Client: How does a small protein grip a helical surface where hydrophobic side chains lie among charged and polar ones, many of them acidic? My target is the bacterial transcriptional regulator MntR.

Target sequence: MEDVWKQFEENNITHSAAHHILAVKDLRESRGYARVTDVAKYLNITTGSASTNLKNLKNKGLVIEDDNRFLALSTEGRSLAEAVLLRKQLFFQFLIDVLGVSPEQAEIDACKTEHLISGETAGKLQKFLSQFKQAA

Starting minibinder, 88 residues: SAEEFRRRADRLRRRFAELEEVHFYEADRYAIFFDLYLDLFEEAYAAGESPPVLRRPVDNLEAIAEALVRRLRALGVPEVEEVVRKYR

Predicted complex (target, then binder):
């Protein structure tokens, strides 16, 4: 549990792991359930690949699978998903509003960096964006 | 006017929803960013902010929707053109 947060704070979570966590979250919110095959289809990867990645996330305590093979995020998994999404949103907003990056490139850059930005950087970025909008 | 930006935002919301129907997975890559600026618009509009404050989030909604159109075109998804014609 605490090792996962340390890994996230040290930017050790993989891009693939972030995508799988977000897929489970979105499937649960949109249709009420998620199975391994649903995640594979959502991410456009093989079922074998999704199964391997989701097993790793279950071992880390981020994903839970019940006896009916339905997937869900643990409390820790949900917190991680929200942190990843917040960092993605903040960086995208910075790229568009401050730097004038095209939305196409900003989407690419935000996705590539969402798991690499520390909590300290995200917090300072959030504060900057709040003040920047007031000045503008 | 504030009502003009409201109408633009509503039309862009419908356009984006139809783009999601065309290609859900690619649209999902942009959905969180679209929702970001939609939320910023809704908050500013509810607060009674002036048209200049409303302009930026609405312009960004449009830019994001157009970026998704360009992405779907680059991927060779012809169904996007029906949405483009409907919301030209």
């Amino acid at each position: 549990m605490e090792d996962v947060w340390k890994q996230f704070e040290e930017n050790n979570i993989t891009h693939s792991a972030a995508h799988h966590i977000l897929a489970v979250k979105d499937l649960r919110e949109s249709r009420g359930y998620a199975r391994v095959t649903d995640v594979a289809k959502y991410l456009n990867i093989t079922t074998g690949s999704a199964s391997t990645n989701l097993k790793n996330l279950k071992n880390k305590g981020l994903v839970i699978e019940d006896d009916n093979r339905f997937l869900a995020l643990s409390t820790e998994g949900r917190s991680l998903a929200e942190a990843v999404l917040l960092r993605k949103q903040l960086f995208f907003q910075f790229l568009i509003d401050v730097l004038g990056v095209s939305p196409e490139q900003a989407e690419i850059d935000a996705c590539k960096t969402e798991h690499l930005i520390s909590g300290e950087t995200a917090g300072k970025l959030q504060k900057f964006l709040s003040q920047f909008k007031q000045a503008a | 006017s504030a009502e003009e930006f409201r109408r633009r935002a509503d039309r862009l919301r419908r356009r984006f929803a139809e783009l999601e129907e065309v290609h859900f997975y690619e649209a999902d890559r942009y959905a969180i960013f679209f929702d970001l600026y939609l939320d910023l618009f809704e908050e500013a509009y509810a607060a009674g902010e002036s048209p200049p404050v409303l302009r930026r989030p609405v312009d960004n909604l449009e830019a994001i929707a157009e970026a998704l159109v360009r992405r779907l075109r680059a991927l060779g998804v012809p169904e996007v053109e029906e949405v483009v014609r409907k919301y030209r």

Consultant: It must cover the nonpolar patches while finding partners for the polar groups it takes away from water. Every structure and effect here is computed rather than measured, resting on a model's assessment of the predicted interface. Each variant is compared with the parent, the best design so far.

Client: Binder Phe33, in helix 2, rests against target Lys88, Phe92, Glu107 and Ala110. Say whether p.Phe33Tyr raises predicted binding.

Consultant: It does, and this becomes the parent. Tyr33 touches target Lys88, Gln89, Phe92 and Glu107. A ring with a hydroxyl probably suits this partly polar patch.

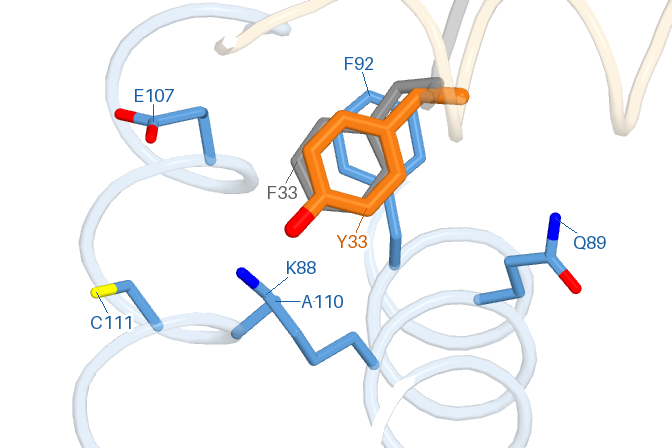
The p.Phe33Tyr change, old side chain gray and new orange, with target Lys88, Gln89, Phe92 and Glu107 in blue. In every panel, a dashed line is a polar contact in that particular model; only those that persist from model to model count as bonds in the text.

Client: Binder Tyr37, in helix 2, touches target Phe92 and Gln93 and hydrogen-bonds to Asp97. What does p.Tyr37His do to binding?

Consultant: It greatly weakens predicted binding, leaving no reliable pose. Histidine may be too short to span those partners.

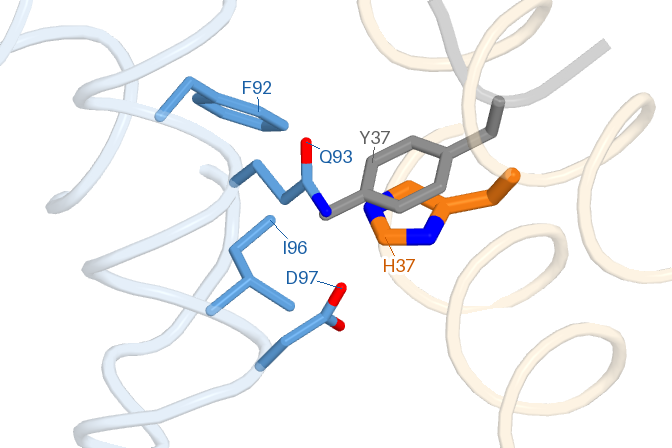
The p.Tyr37His change beside target Phe92, Gln93 and Asp97.

Client: Binder Tyr33 sits against target Phe92, and Ala67, in helix 3, against target Glu104. Does p.Tyr33Phe with p.Ala67Ser bind less or more avidly than the parent?

Consultant: Far less avidly, by prediction, and its placement is uncertain. Losing the tyrosine hydroxyl probably contributes, but the serine's share is unknown.

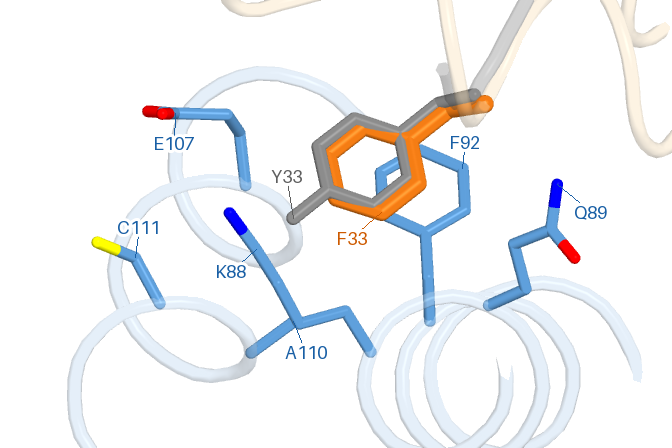
The p.Tyr33Phe change among target Lys88, Phe92 and Glu107.

Client: Binder Arg56, in helix 3, contacts target Gln134. Is p.Arg56Lys worth synthesizing for tighter binding?

Consultant: Probably not; predicted binding looks unchanged, so the parent stays. Lys56 meets target Asp97, and binder Phe24 gains contact with target Tyr42. Keeping the positive charge may explain the tolerance.

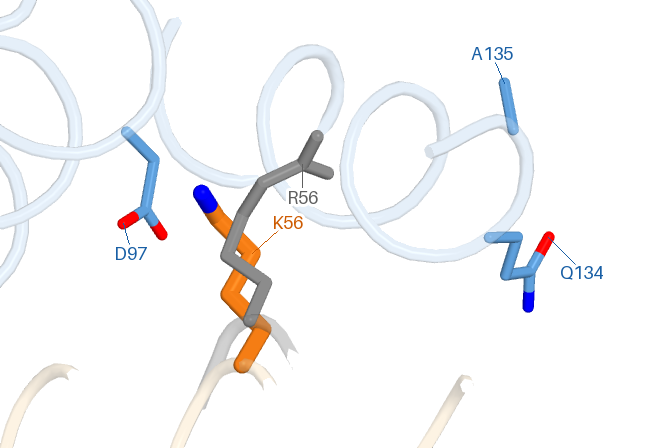
The p.Arg56Lys change near target Asp97 and Gln134.

Client: Binder Tyr25, in helix 2, leans on target Tyr42. Say whether p.Tyr25Ser raises binding.

Consultant: It doesn't; predicted binding falls sharply, with no dependable pose. This parent may rely on contact between the two rings.

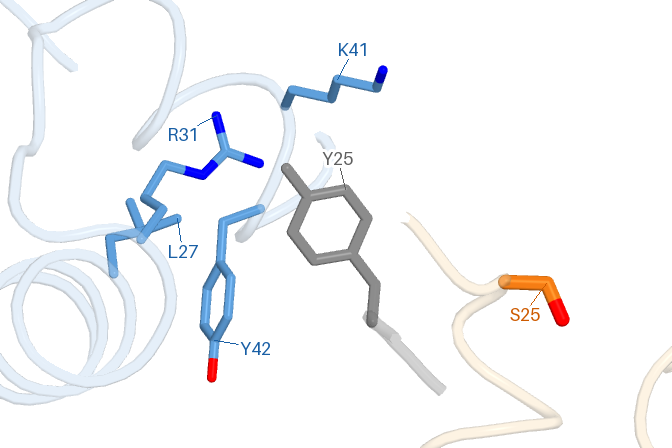
The p.Tyr25Ser change, overlaid on the parent's pose, near target Arg31, Lys41 and Tyr42.

Client: Binder Tyr33 contacts target Lys88, Gln89, Phe92 and Glu107. What does p.Tyr33Pro do to binding?

Consultant: It severely weakens modelled binding, and no convincing complex forms. Proline removes the ring and the backbone amide hydrogen, so both packing and helix could suffer.

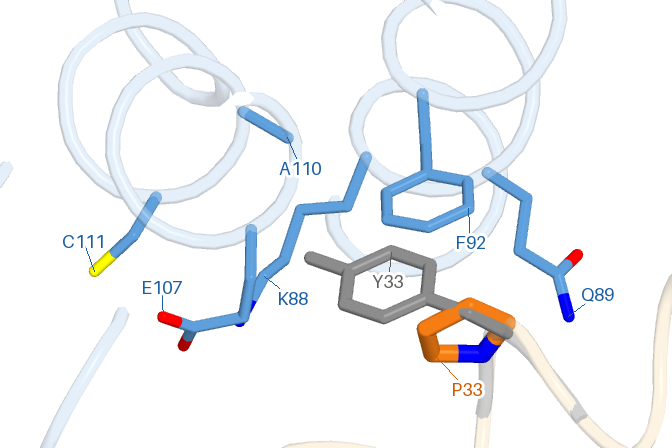
The p.Tyr33Pro change, overlaid on the parent's pose, near target Lys88, Phe92 and Glu107.

Client: In helix 2, binder Arg29 grazes target Glu107, which binder Tyr33 also contacts. Does p.Arg29Asn with p.Tyr33Phe bind less or more avidly?

Consultant: Much less avidly in the prediction, without a settled pose. Losing a positive charge near the glutamate and losing the hydroxyl could both matter.

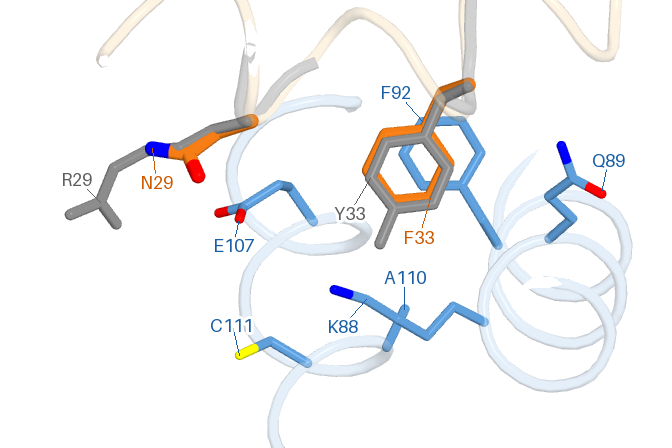
The p.Arg29Asn and p.Tyr33Phe changes, overlaid on the parent's pose, near target Phe92 and Glu107.

Client: In helix 2, binder Ile32 touches target Leu85 and Lys88 and makes a backbone hydrogen bond to Gln89. Binder Asp39 has no consistent partner. Is p.Ile32Pro with p.Asp39Arg worth synthesizing?

Consultant: Yes, likely worth it: predicted binding improves, and both are carried forward. Pro32 keeps the Leu85 contact and the hydrogen bond, Arg39 brushes target Gln89, and binder Phe24 gains contact with target Tyr42. Proline often strains a helix but may fit here, while arginine may suit the acidic target. Neither can be credited alone.

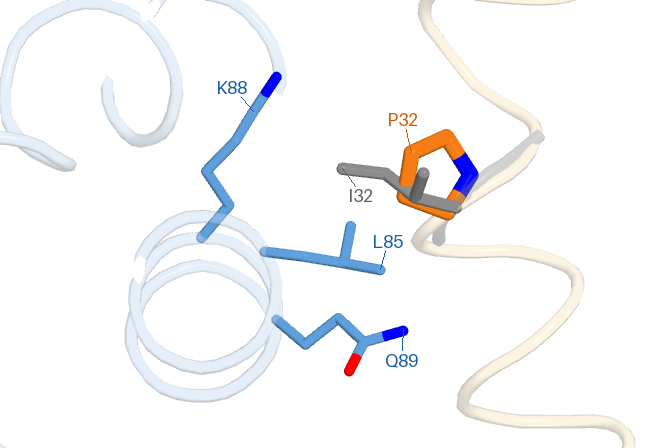
The p.Ile32Pro change beside target Leu85, Lys88 and Gln89.

Client: Binder Tyr33 now touches target Ala110 as well as Lys88, Gln89, Phe92 and Glu107. Say whether p.Tyr33Ser raises binding.

Consultant: It doesn't; computed binding drops steeply, and the pose is unresolved. A hydroxyl apparently cannot serve without the ring's bulk and reach.

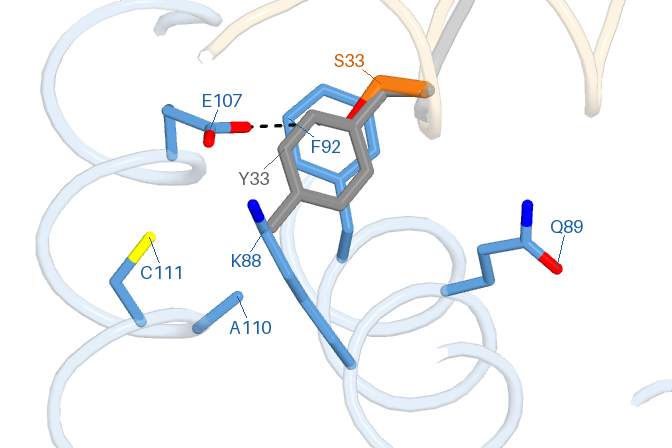
The p.Tyr33Ser change among target Lys88, Phe92 and Ala110.

Client: Binder Leu36, in helix 2, lies against target Gln89 and Gln93. What does p.Leu36Tyr do to binding?

Consultant: It weakens predicted binding greatly, with no trustworthy placement. The larger, stiffer side chain may not fit against the target helix.

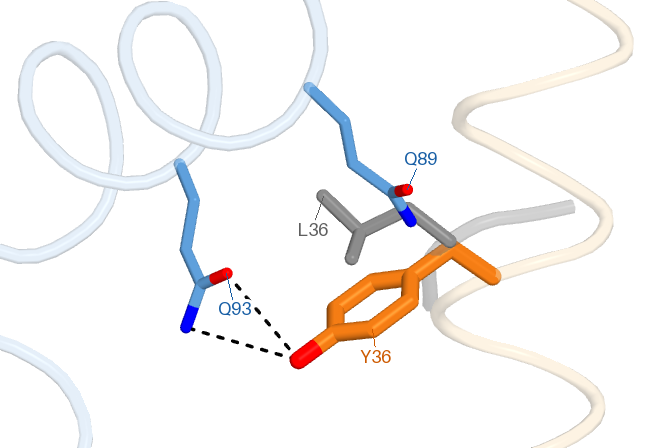
The p.Leu36Tyr change beside target Gln89 and Gln93.

Client: Binder Tyr33 touches both Phe92 and Glu107 on the target. Does p.Tyr33Asp bind less or more avidly?

Consultant: Far less avidly, as modelled, with no clear docking arrangement. Aspartate gives up the ring and probably repels the glutamate.

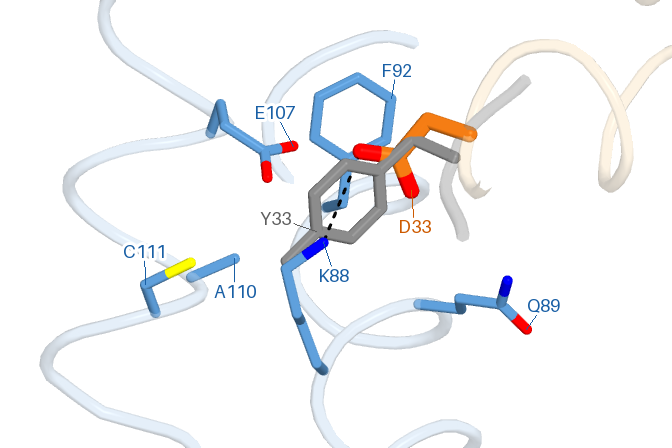
The p.Tyr33Asp change among target Lys88, Phe92 and Glu107.

Client: With Pro32 now beside it, binder Tyr33 still covers the patch around target Phe92. Is p.Tyr33Pro worth synthesizing in this parent?

Consultant: No, it is expected to bind far worse, again lacking a credible pose. Proline's acceptance next door evidently does not extend to a position that seems to need a ring.

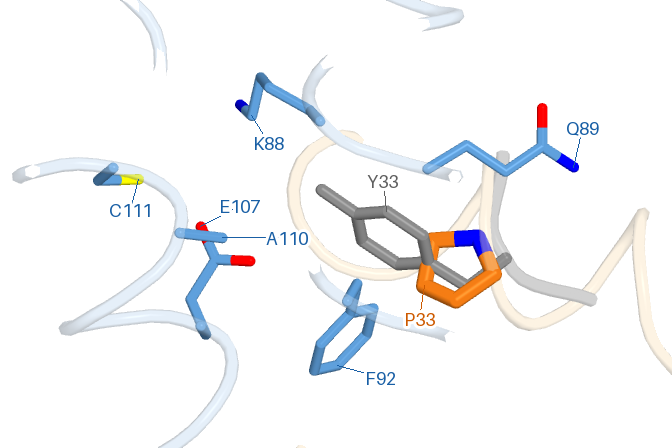
The p.Tyr33Pro change near target Gln89, Phe92 and Ala110.

Client: In helix 3, binder Arg56 skims target Asp97, and binder Arg70 forms a salt bridge with target Glu104. Say whether p.Arg56Lys with p.Arg70Leu raises binding.

Consultant: It doesn't; it lowers predicted binding a great deal. Lys56 touches target Gln134, while Leu70 finds no lasting partner. Since p.Arg56Lys alone is neutral in an earlier parent, the lost salt bridge is the likelier cause.

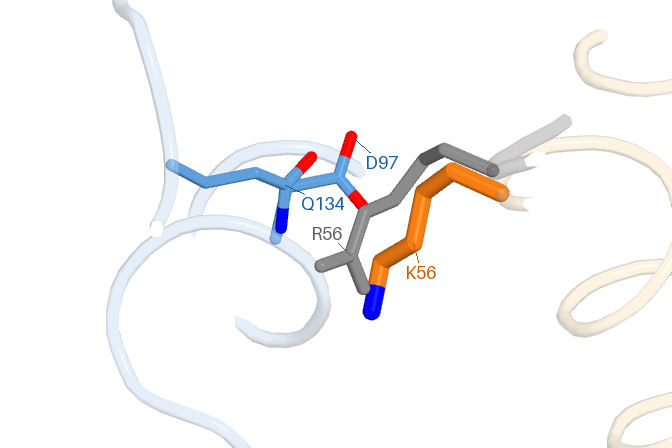
The p.Arg56Lys change with target Asp97 and Gln134.

Client: Binder Arg29 now forms a salt bridge with target Glu107, in the patch that binder Tyr33 covers. What does p.Arg29Asp with p.Tyr33Lys do to binding?

Consultant: It sharply weakens computed binding, leaving the pose in doubt. One change probably turns attraction into repulsion and the other removes the ring, but their effects cannot be separated.

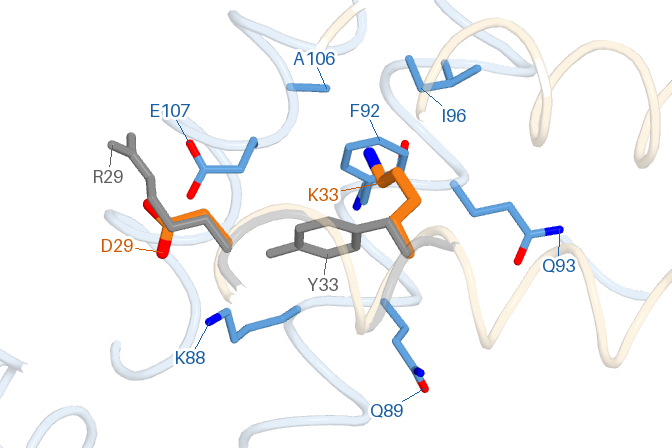
The p.Arg29Asp and p.Tyr33Lys changes, overlaid on the parent's pose, near target Lys88, Phe92 and Glu107.

Client: Binder Ala67 meets target Pro103 and Glu104, while binder Tyr33 holds the same patch. Does p.Tyr33Val with p.Ala67Arg bind less or more avidly?

Consultant: Much less avidly, by prediction, and no reliable complex emerges. Valine may underfill its space, and arginine may overcrowd its own.

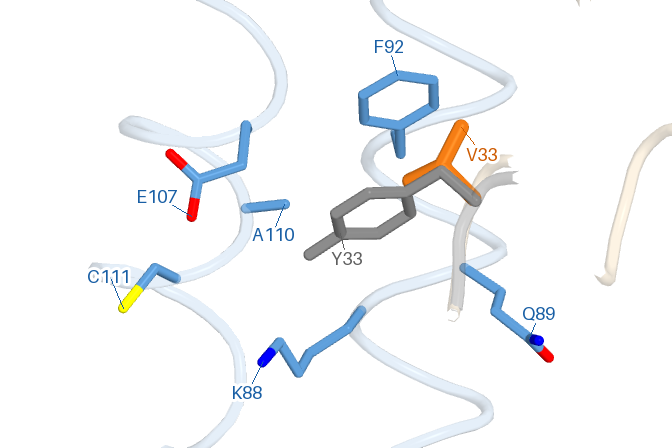
The p.Tyr33Val change, overlaid on the parent's pose, near target Phe92, Glu107 and Ala110.

Client: Binder Glu20, in helix 1, makes no persistent contact with the target. Is p.Glu20Arg worth synthesizing?

Consultant: Yes, likely worth it; predicted binding rises, making this the parent. Arg20 only brushes target Ser30, and binder Asp28 stops pressing against target Asp26. The contacts explain little, though reversing the charge may ease repulsion near that target aspartate.

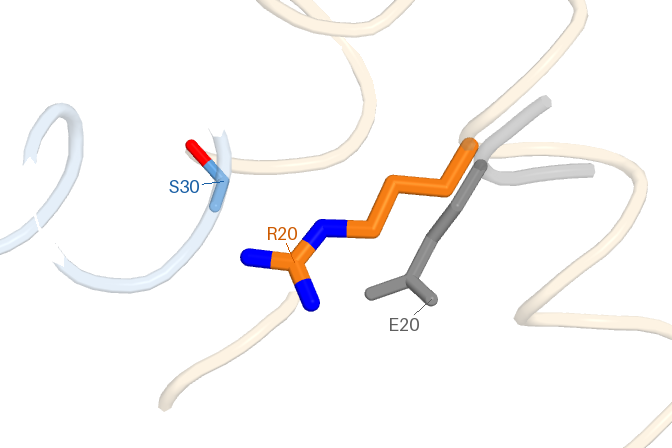
The p.Glu20Arg change near target Ser30.

Client: Binder Asp28, in helix 2, touches target Tyr42 and remains near target Asp26. Say whether p.Asp28Gly raises binding.

Consultant: It does in the prediction, and the change is kept. Gly28 has only faint contact with either, but binder Arg20 gains a salt bridge to target Asp26, and binder Phe24 reaches target Arg31. Removing repulsion between the acids probably outweighs glycine's cost to the helix.

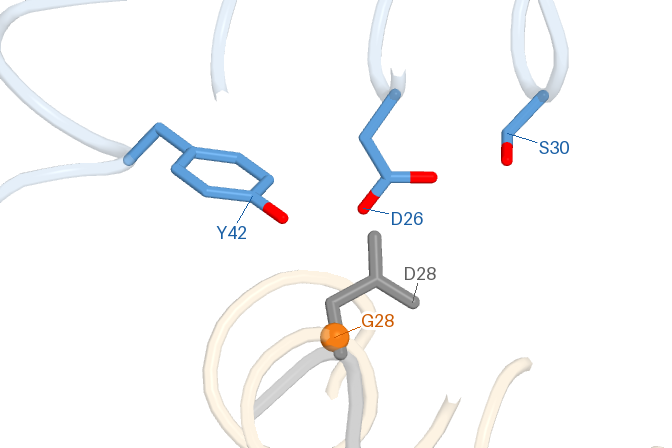
The p.Asp28Gly change near target Asp26, Ser30 and Tyr42.

Client: In helix 2, binder Phe24 touches target Leu27, Ser30, Arg31 and Tyr42. Binder Tyr25 touches target Lys41 and Tyr42 and hydrogen-bonds to Arg31. What does p.Phe24Leu with p.Tyr25Ser do to binding?

Consultant: It strengthens predicted binding, and both are kept. Leu24 contacts target Ser30, Arg31 and Tyr42, and Ser25 also meets Tyr42. Binder Tyr33 gains a hydrogen bond to target Lys88, while binder Ala67 leaves target Pro103, suggesting that the binder settles differently. Alone in an earlier parent, p.Tyr25Ser fares far worse, so Leu24 or the intervening changes may accommodate it.

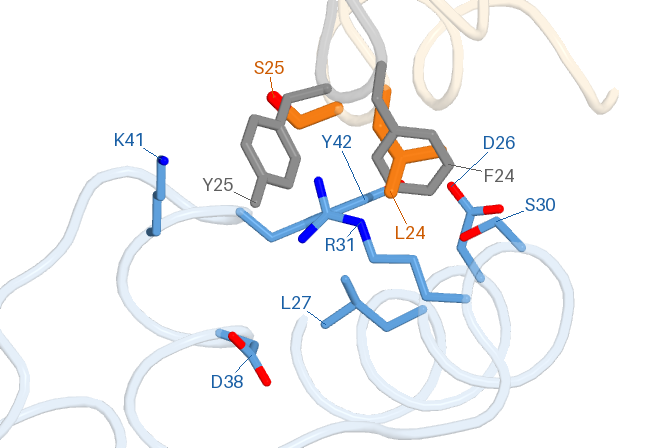
The p.Phe24Leu and p.Tyr25Ser changes near target Ser30, Arg31, Lys41 and Tyr42.

Client: Which design ranks highest overall?

Consultant: That variant, predicted to bind far better than the start, with a confidently modelled interface. It carries p.Glu20Arg, p.Phe24Leu, p.Tyr25Ser, p.Asp28Gly, p.Ile32Pro, p.Phe33Tyr and p.Asp39Arg.

Its sequence: SAEEFRRRADRLRRRFAELREVHLSEAGRYAPYFDLYLRLFEEAYAAGESPPVLRRPVDNLEAIAEALVRRLRALGVPEVEEVVRKYR

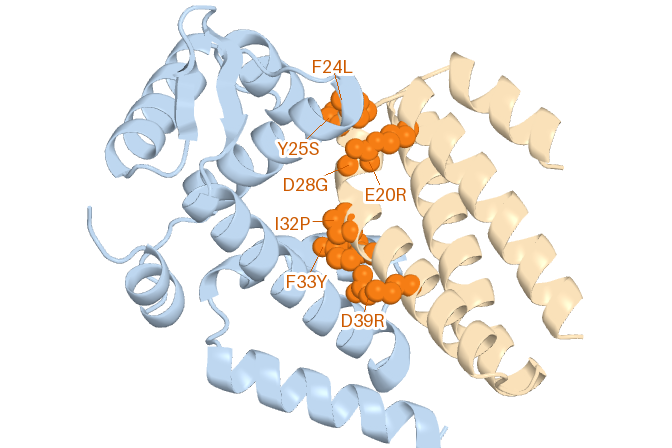
The whole final complex, target pale blue and binder pale orange, with side chains that differ from the start as orange spheres.

Client: What does this target want from a binder?

Consultant: The predictions favor two binder tyrosines around target Phe92: Tyr33, hydrogen-bonding to target Lys88, and Tyr37, to target Asp97. Between them, position 36 prefers leucine to tyrosine. Binder Ile64 also contacts target Phe92, and binder Asn60 bonds to target Asp97, though neither is varied.

Around that core, they favor binder arginines at 20, 29 and 70, facing target Asp26, Glu107 and Glu104 respectively, and glycine over aspartate at 28. The evidence for 29 and 70 comes from paired changes, as does that for binder Pro32 with Arg39 and Leu24 with Ser25.

They argue against losing the ring at binder position 33, shortening 37 to histidine, placing acids opposite the target's acids, and assuming that a change behaves alike in every parent.